A largely nonpolar helical surface with charged residues at its edges poses a chemical problem: a binder has to cover the greasy side chains while leaving the charges with water or a partner. Here the surface belongs to an HD/PDEase domain-containing protein from Bacteria candidate phyla, and the binder is a 75-residue minibinder. All structures and binding outcomes below are predicted, not measured.

Target sequence: MVDKIEEHCYNEKPLILHSLRVGFKLMELKQEKDVVIAGFLHDLLEDTNCNPEEIEKEFGEKVARLVLACTFDENIKDYKERWRKLVFNIKQAGYDAIIIKLTDQIANLPYYMLISNKQKKQEVMWKHKFFIDECQNDLKELQIFKDYKEMVDENYGK

Starting binder: MLKKILKALFKALPDEKISAQLKAILENIDGNKEDLFKAYEEIMSDEGLTDKEKAIITEYYEAIIEFIERFEEYE

The binder meets the target mainly through helix 1, helix 4 and its two ends. Substitutions always refer to the binder. Each mutant is made from and compared with the reference, the best design so far.

## E66R+R70Q+F71M

This mutant is predicted to bind more weakly than the starting design. Binder residues 66 and 70 still touch target Phe24, and Met71 keeps the contacts of Phe71 with target Met27 and Phe40. Gln70 reaches Met27 but cannot form the salt bridge that Arg70 makes with target Glu28. Losing that charge pair or the ring at 71 could explain the result.

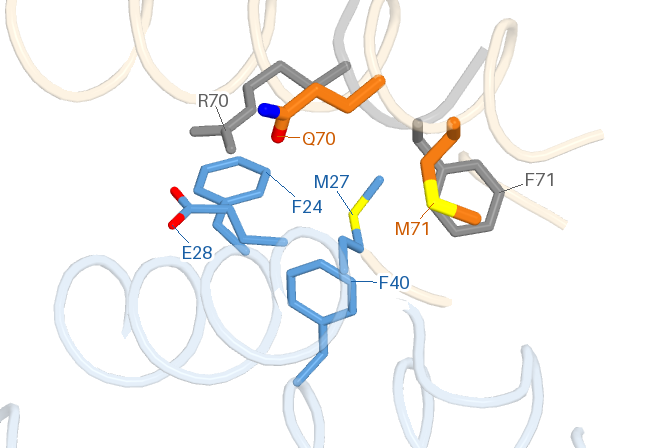
R70Q and F71M near target Phe24, Met27, Glu28 and Phe40, with old side chains gray, new ones orange and target residues blue. These views use one predicted model apiece and draw its polar contacts as dashes; the description keeps to bonds found in a majority of the models.

## R70N+F71E

The pair is predicted to diminish binding, and the mutant cannot be placed reliably on the target, so its contacts are unknown. Asn70 lacks the charge to pair with target Glu28, and Glu71 would bring a carboxylate to nonpolar target Met27 and Phe40. Either could be costly.

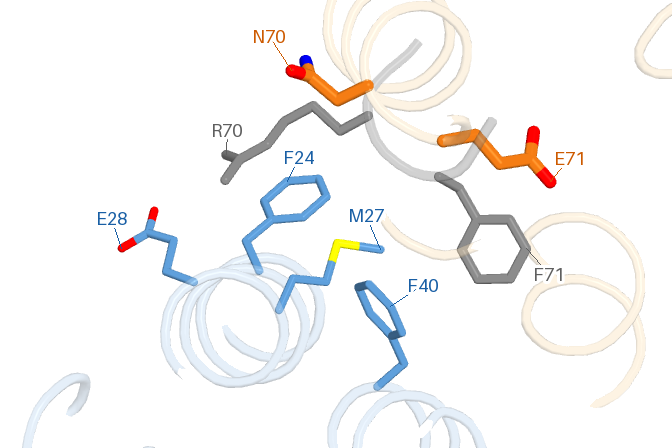
R70N and F71E laid onto the reference pose, with target Phe24, Met27, Glu28 and Phe40.

## E59N

E59N leaves predicted binding about the same. Binder Glu59 rests against target Leu17, while the shorter Asn finds no lasting partner. Contacts of binder Ile5 with target Ile37 and binder Lys11 with target Cys50 also lapse, apparently at little cost.

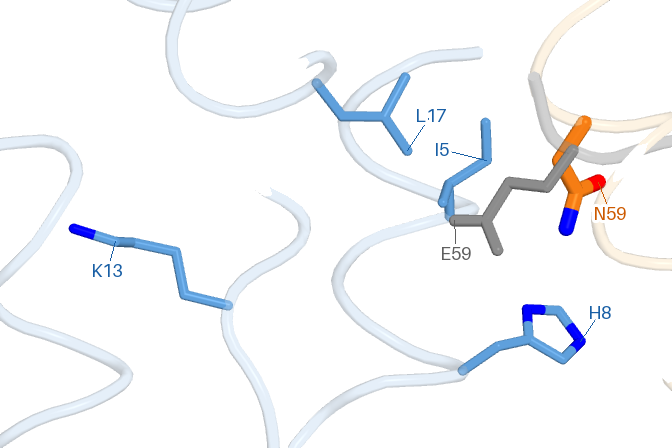
E59N with target Ile5, His8, Lys13 and Leu17.

## Y60W

Y60W is level with the reference by the score. Binder Tyr60 touches target Pro14 and Ile16, whereas Trp keeps only Ile16. Binder Ala63 replaces Leu13 against Ile16, and the Lys11 contact with target Cys50 goes. The larger ring seems to redistribute packing without adding to it.

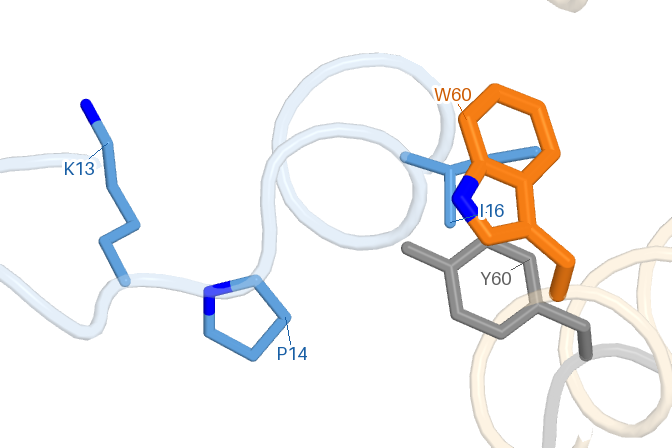
Y60W with target Lys13, Pro14 and Ile16.

## I56L+F71W

This mutant is predicted to bind more tightly and becomes the reference. Binder Trp71 keeps target Met27 and trades Phe40 for Lys33 and Ile37. Binder Tyr74 also gains packing against Lys33 and a hydrogen bond to its backbone. The broad indole plausibly suits a patch built from aliphatic side chains, including the lysine's stem. Neither Ile nor Leu at 56 holds a target contact, so F71W is the likelier cause, though it is not tested alone.

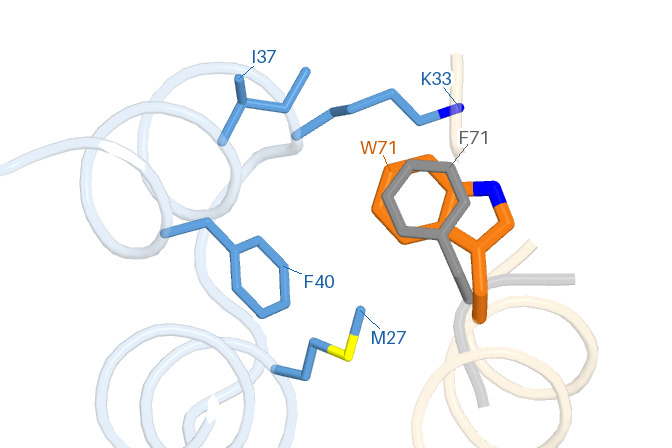
F71W with target Met27, Lys33, Ile37 and Phe40.

## M1F+E66D+E75Y

Together these are predicted to destabilize the complex severely. Binder Phe1 keeps target Ile37 and Phe59 and adds Lys33, while the shorter Asp66 only grazes target Phe24. Tyr75 lies against Lys33 but loses the salt bridge of Glu75. Binder Tyr74 loses its hydrogen bonds to the target backbone, and Ala8 leaves target Phe59. New rings at both ends of the binder may crowd the area around Lys33.

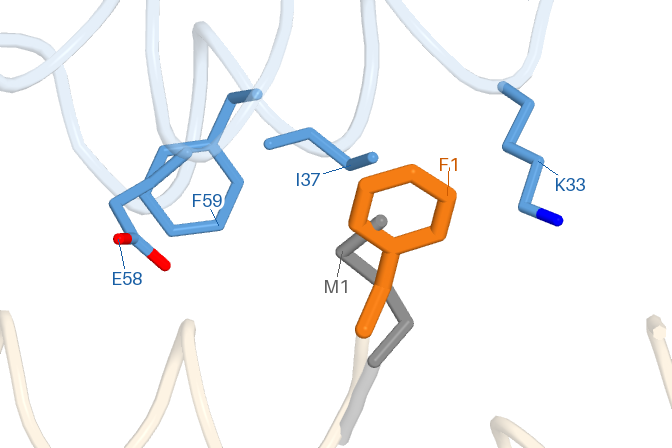
M1F with target Lys33, Ile37, Glu58 and Phe59.

## E16K

E16K makes no real difference to predicted binding. Binder position 16, in helix 2, has no persistent target contact with either charge, which probably explains the tolerance.

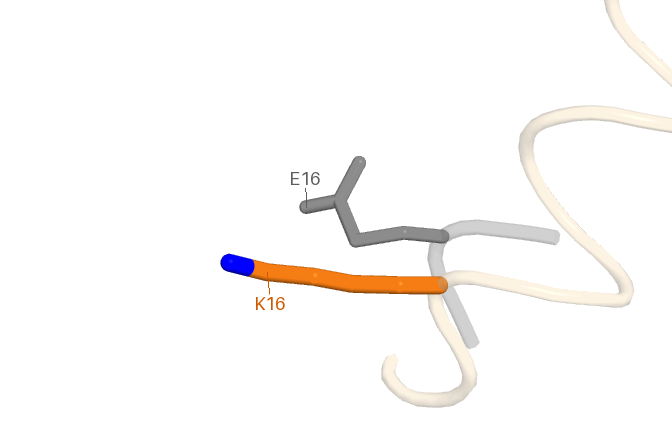
E16K, with no target residue close enough to draw.

## I5V+L56F

Predicted binding holds steady with this pair. Binder Val5 reaches target Ile37 and Phe40 just as Ile5 does, so a slightly smaller branched side chain appears sufficient. Phe56, like Leu56, stays out of the interface.

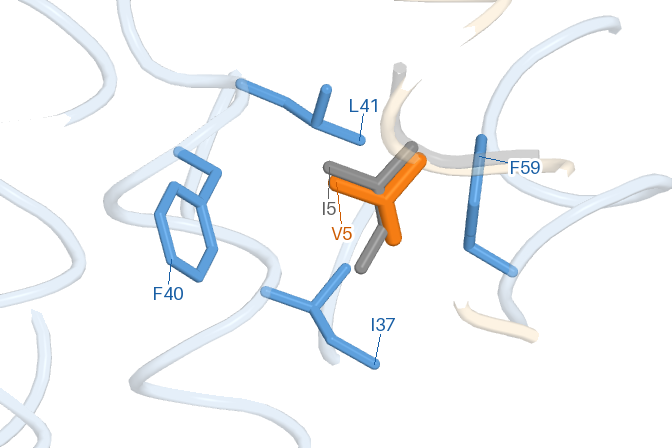
I5V with target Ile37, Phe40, Leu41 and Phe59.

## I5W

I5W is a much poorer predicted binder. The pose shifts, and Trp5 leaves target Ile37 and Phe40 for Leu44, Cys50, Glu54, Glu58 and Phe59. Binder Lys4 loses its salt bridge to target Glu58 and its contact with Phe59, and Met1 parts from Ile37. New contacts, including a salt bridge from binder Glu59 to target Arg21, do not compensate. The indole is probably too large for the space that Ile and Val occupy.

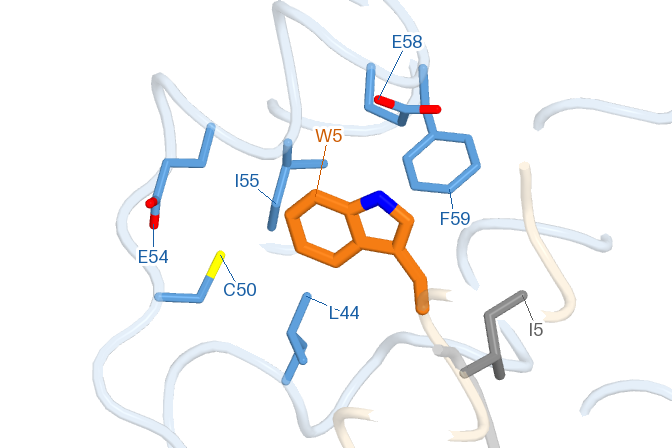
I5W with the old binder laid onto the new pose, showing target Leu44, Cys50, Glu54, Ile55, Glu58 and Phe59.

## L56F+W71D+E75D

This mutant is far inferior by the score, and its position on the target is too uncertain to read contacts from. Asp71 replaces the ring that covers target Met27, Lys33 and Ile37 with a small charged group, a likely penalty on such a surface. Asp75 keeps the charge that pairs with Lys33 but has less reach. L56F, already tolerated alongside I5V, is the least likely cause.

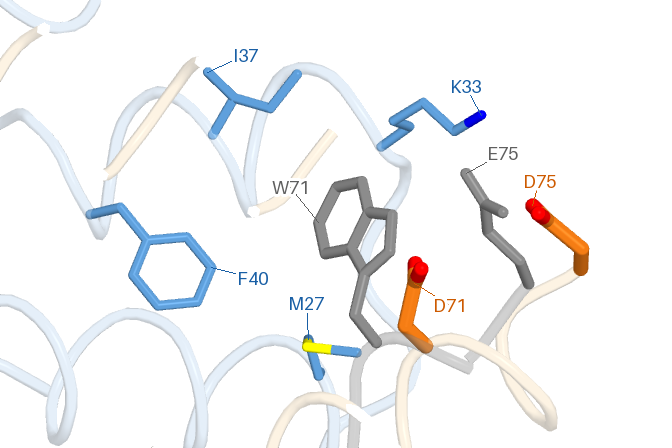
W71D and E75D with target Met27, Lys33, Ile37 and Phe40.

## A8V+E66D

The predicted stability of the complex is essentially unchanged. Binder Val8 touches target Leu44 and Phe59 as Ala8 does, and binder Lys4 gains a hydrogen bond to the backbone of target Glu58. Asp66 again only brushes target Phe24. Unless the two substitutions offset each other, E66D probably contributes little to the large drop with M1F+E66D+E75Y.

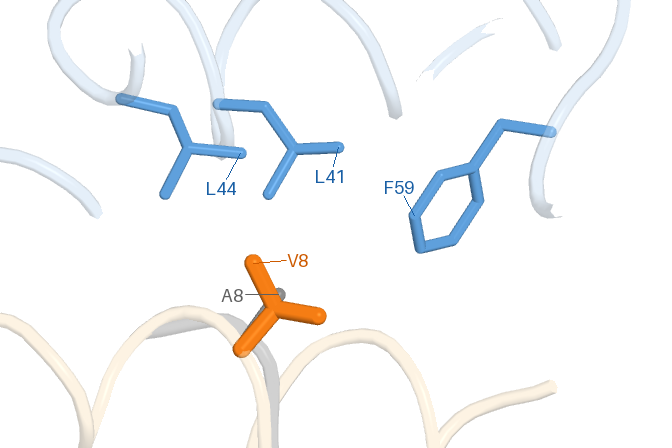
A8V with target Leu41, Leu44 and Phe59.

## L56A+F67L

This pair is predicted to bind about as tightly as the reference. Binder Leu67 retains target Phe24 and Phe40 but gives up Leu20, and binder Tyr74 loses its hydrogen bond to the backbone of target Lys33. Ala56 makes no regular target contact. An aliphatic side chain seems able to do most of the ring's work at 67.

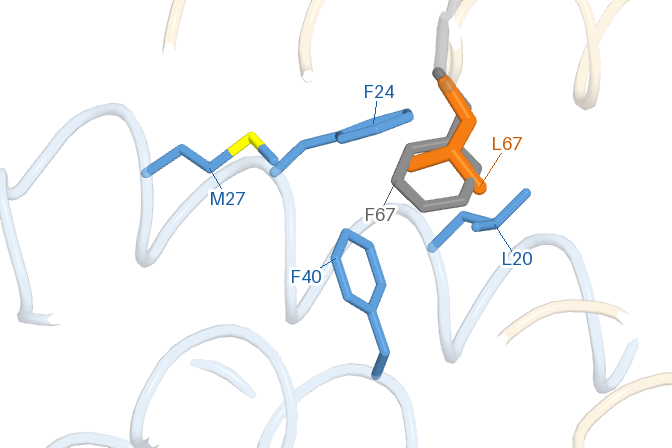
F67L with target Leu20, Phe24, Met27 and Phe40.

## L56F

Alone, L56F is neutral by the score. Neither side chain settles against the target. This supports attributing the loss in L56F+W71D+E75D to one or both aspartates.

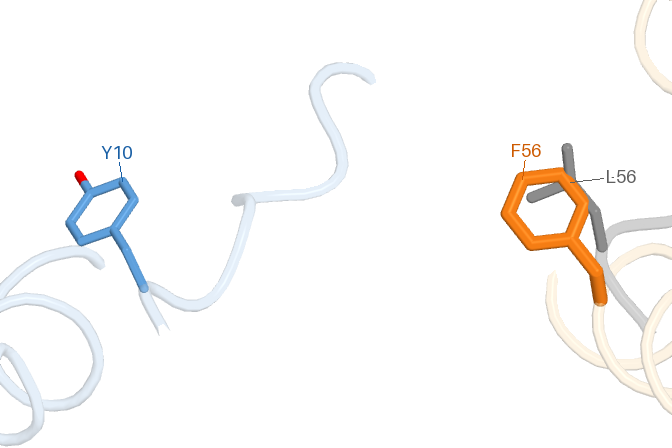
L56F with target Tyr10.

## Y74F

Y74F is predicted to boost binding and joins the reference. The ring stays against target Met27, Lys33 and Val36, while the hydrogen bonds to the backbone of target Gln31 and Lys33 disappear. The contacts alone do not explain the gain. Possibly the hydroxyl costs more to strip of water than its bonds repay.

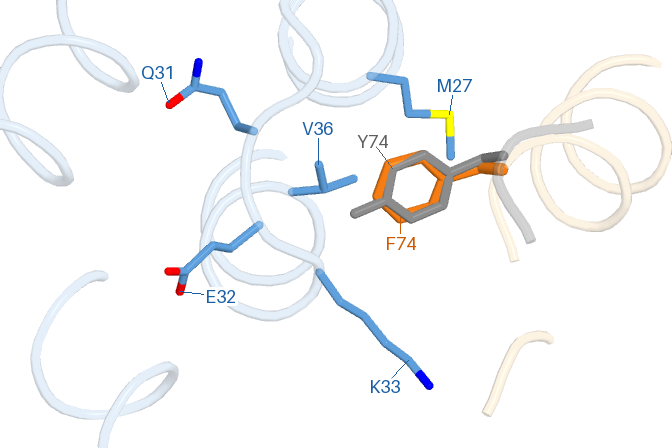
Y74F with target Met27, Gln31, Glu32, Lys33 and Val36.

## I5M+F74L

These substitutions are predicted to weaken binding. Binder Met5 adds target Leu41 and Phe59 to Ile37 and Phe40, but binder Met1 loses Ile37 and Ala8 loses Leu44. Leu74 keeps target Lys33 and Val36, yet both it and binder Trp71 lose target Met27. Uncovering Met27 or disturbing the fit of helix 1 could be responsible.

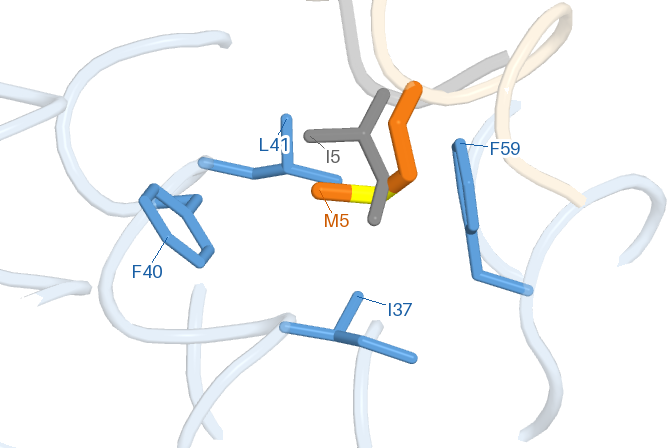
I5M with target Ile37, Phe40, Leu41 and Phe59.

## E16K+N32S+E75Q

This mutant matches the reference in predicted binding. Binder positions 16 and 32 engage the target neither before nor after. Gln75 gives up the salt bridge and makes only marginal contact with target Lys33, suggesting that this terminal charge pair is dispensable.

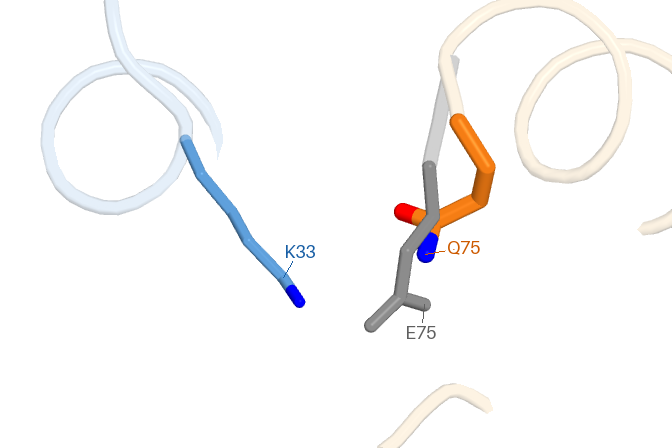
E75Q with target Lys33.

## A12S+K23L+N32S

This mutant is a better predicted binder and becomes the reference. Binder Ala12 skims target Asp47 and Thr48, and Ser12 extends that faint contact to Ile16 and Leu44. Binder positions 23 and 32 remain off the interface, while binder Ala8 loses target Leu44 and Lys11 loses Thr48. These contacts do not account for the gain. A hydroxyl may suit this partly polar edge, or Leu23 may steady the binder's fold, but neither is tested alone.

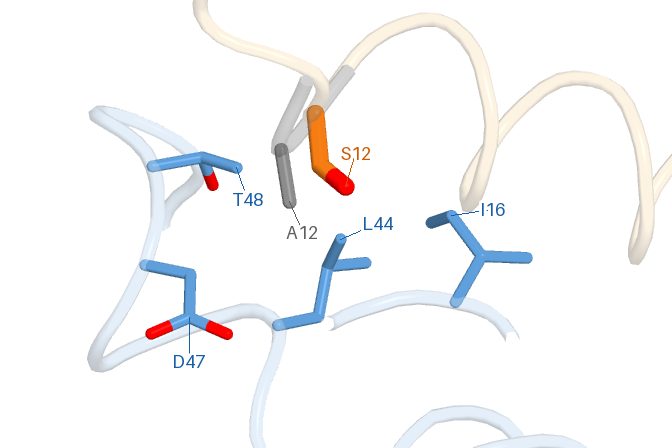
A12S with target Ile16, Leu44, Asp47 and Thr48.

## What the target asks of a binder

The best design carries A12S+K23L+N32S+I56L+F71W+Y74F. It is far superior to the start by the score, and its interface is predicted with confidence.

Final binder: MLKKILKALFKSLPDEKISAQLLAILENIDGSKEDLFKAYEEIMSDEGLTDKEKALITEYYEAIIEFIERWEEFE

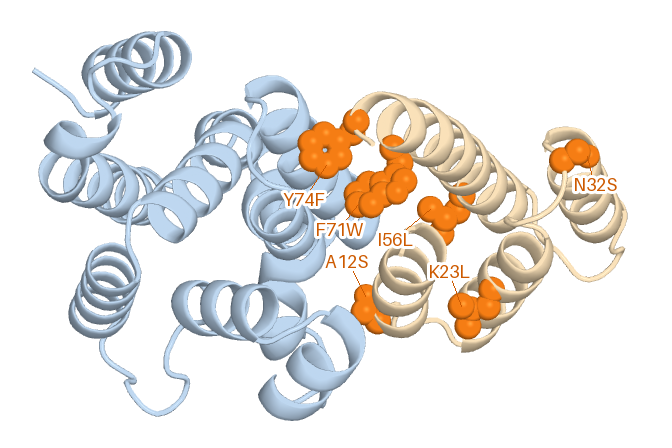
The whole final complex, with the target pale blue, the binder pale orange and side chains that differ from the start as orange spheres.

The predictions favor nonpolar coverage from helix 4. Large rings suit binder positions 71 and 74, with Trp71 over target Met27, Lys33 and Ile37, and Phe74, preferred to Tyr, over Met27, Lys33 and Val36. Position 67 takes Phe or Leu against target Phe24 and Phe40, and position 60 takes Tyr or Trp against target Ile16. In helix 1, they favor a compact branched residue, Ile or Val, at position 5 against target Ile37 and Phe40. Binder Met1, Leu9, Phe10 and Leu13 complete the nonpolar face, though the last three are never varied.

At the edges, the best design keeps salt bridges from binder Lys4 to target Glu58 and from binder Arg70 to target Glu28. Mutants lacking either fare worse in the predictions, always with other contacts or residues changed too, whereas the Glu75 bridge appears optional. Binder positions 16 and 56 tolerate varied side chains.

The predictions argue against Trp at 5 and, less directly because they come in combinations, against an acid at 71, Leu at 74, and aromatic residues at both ends of the binder together.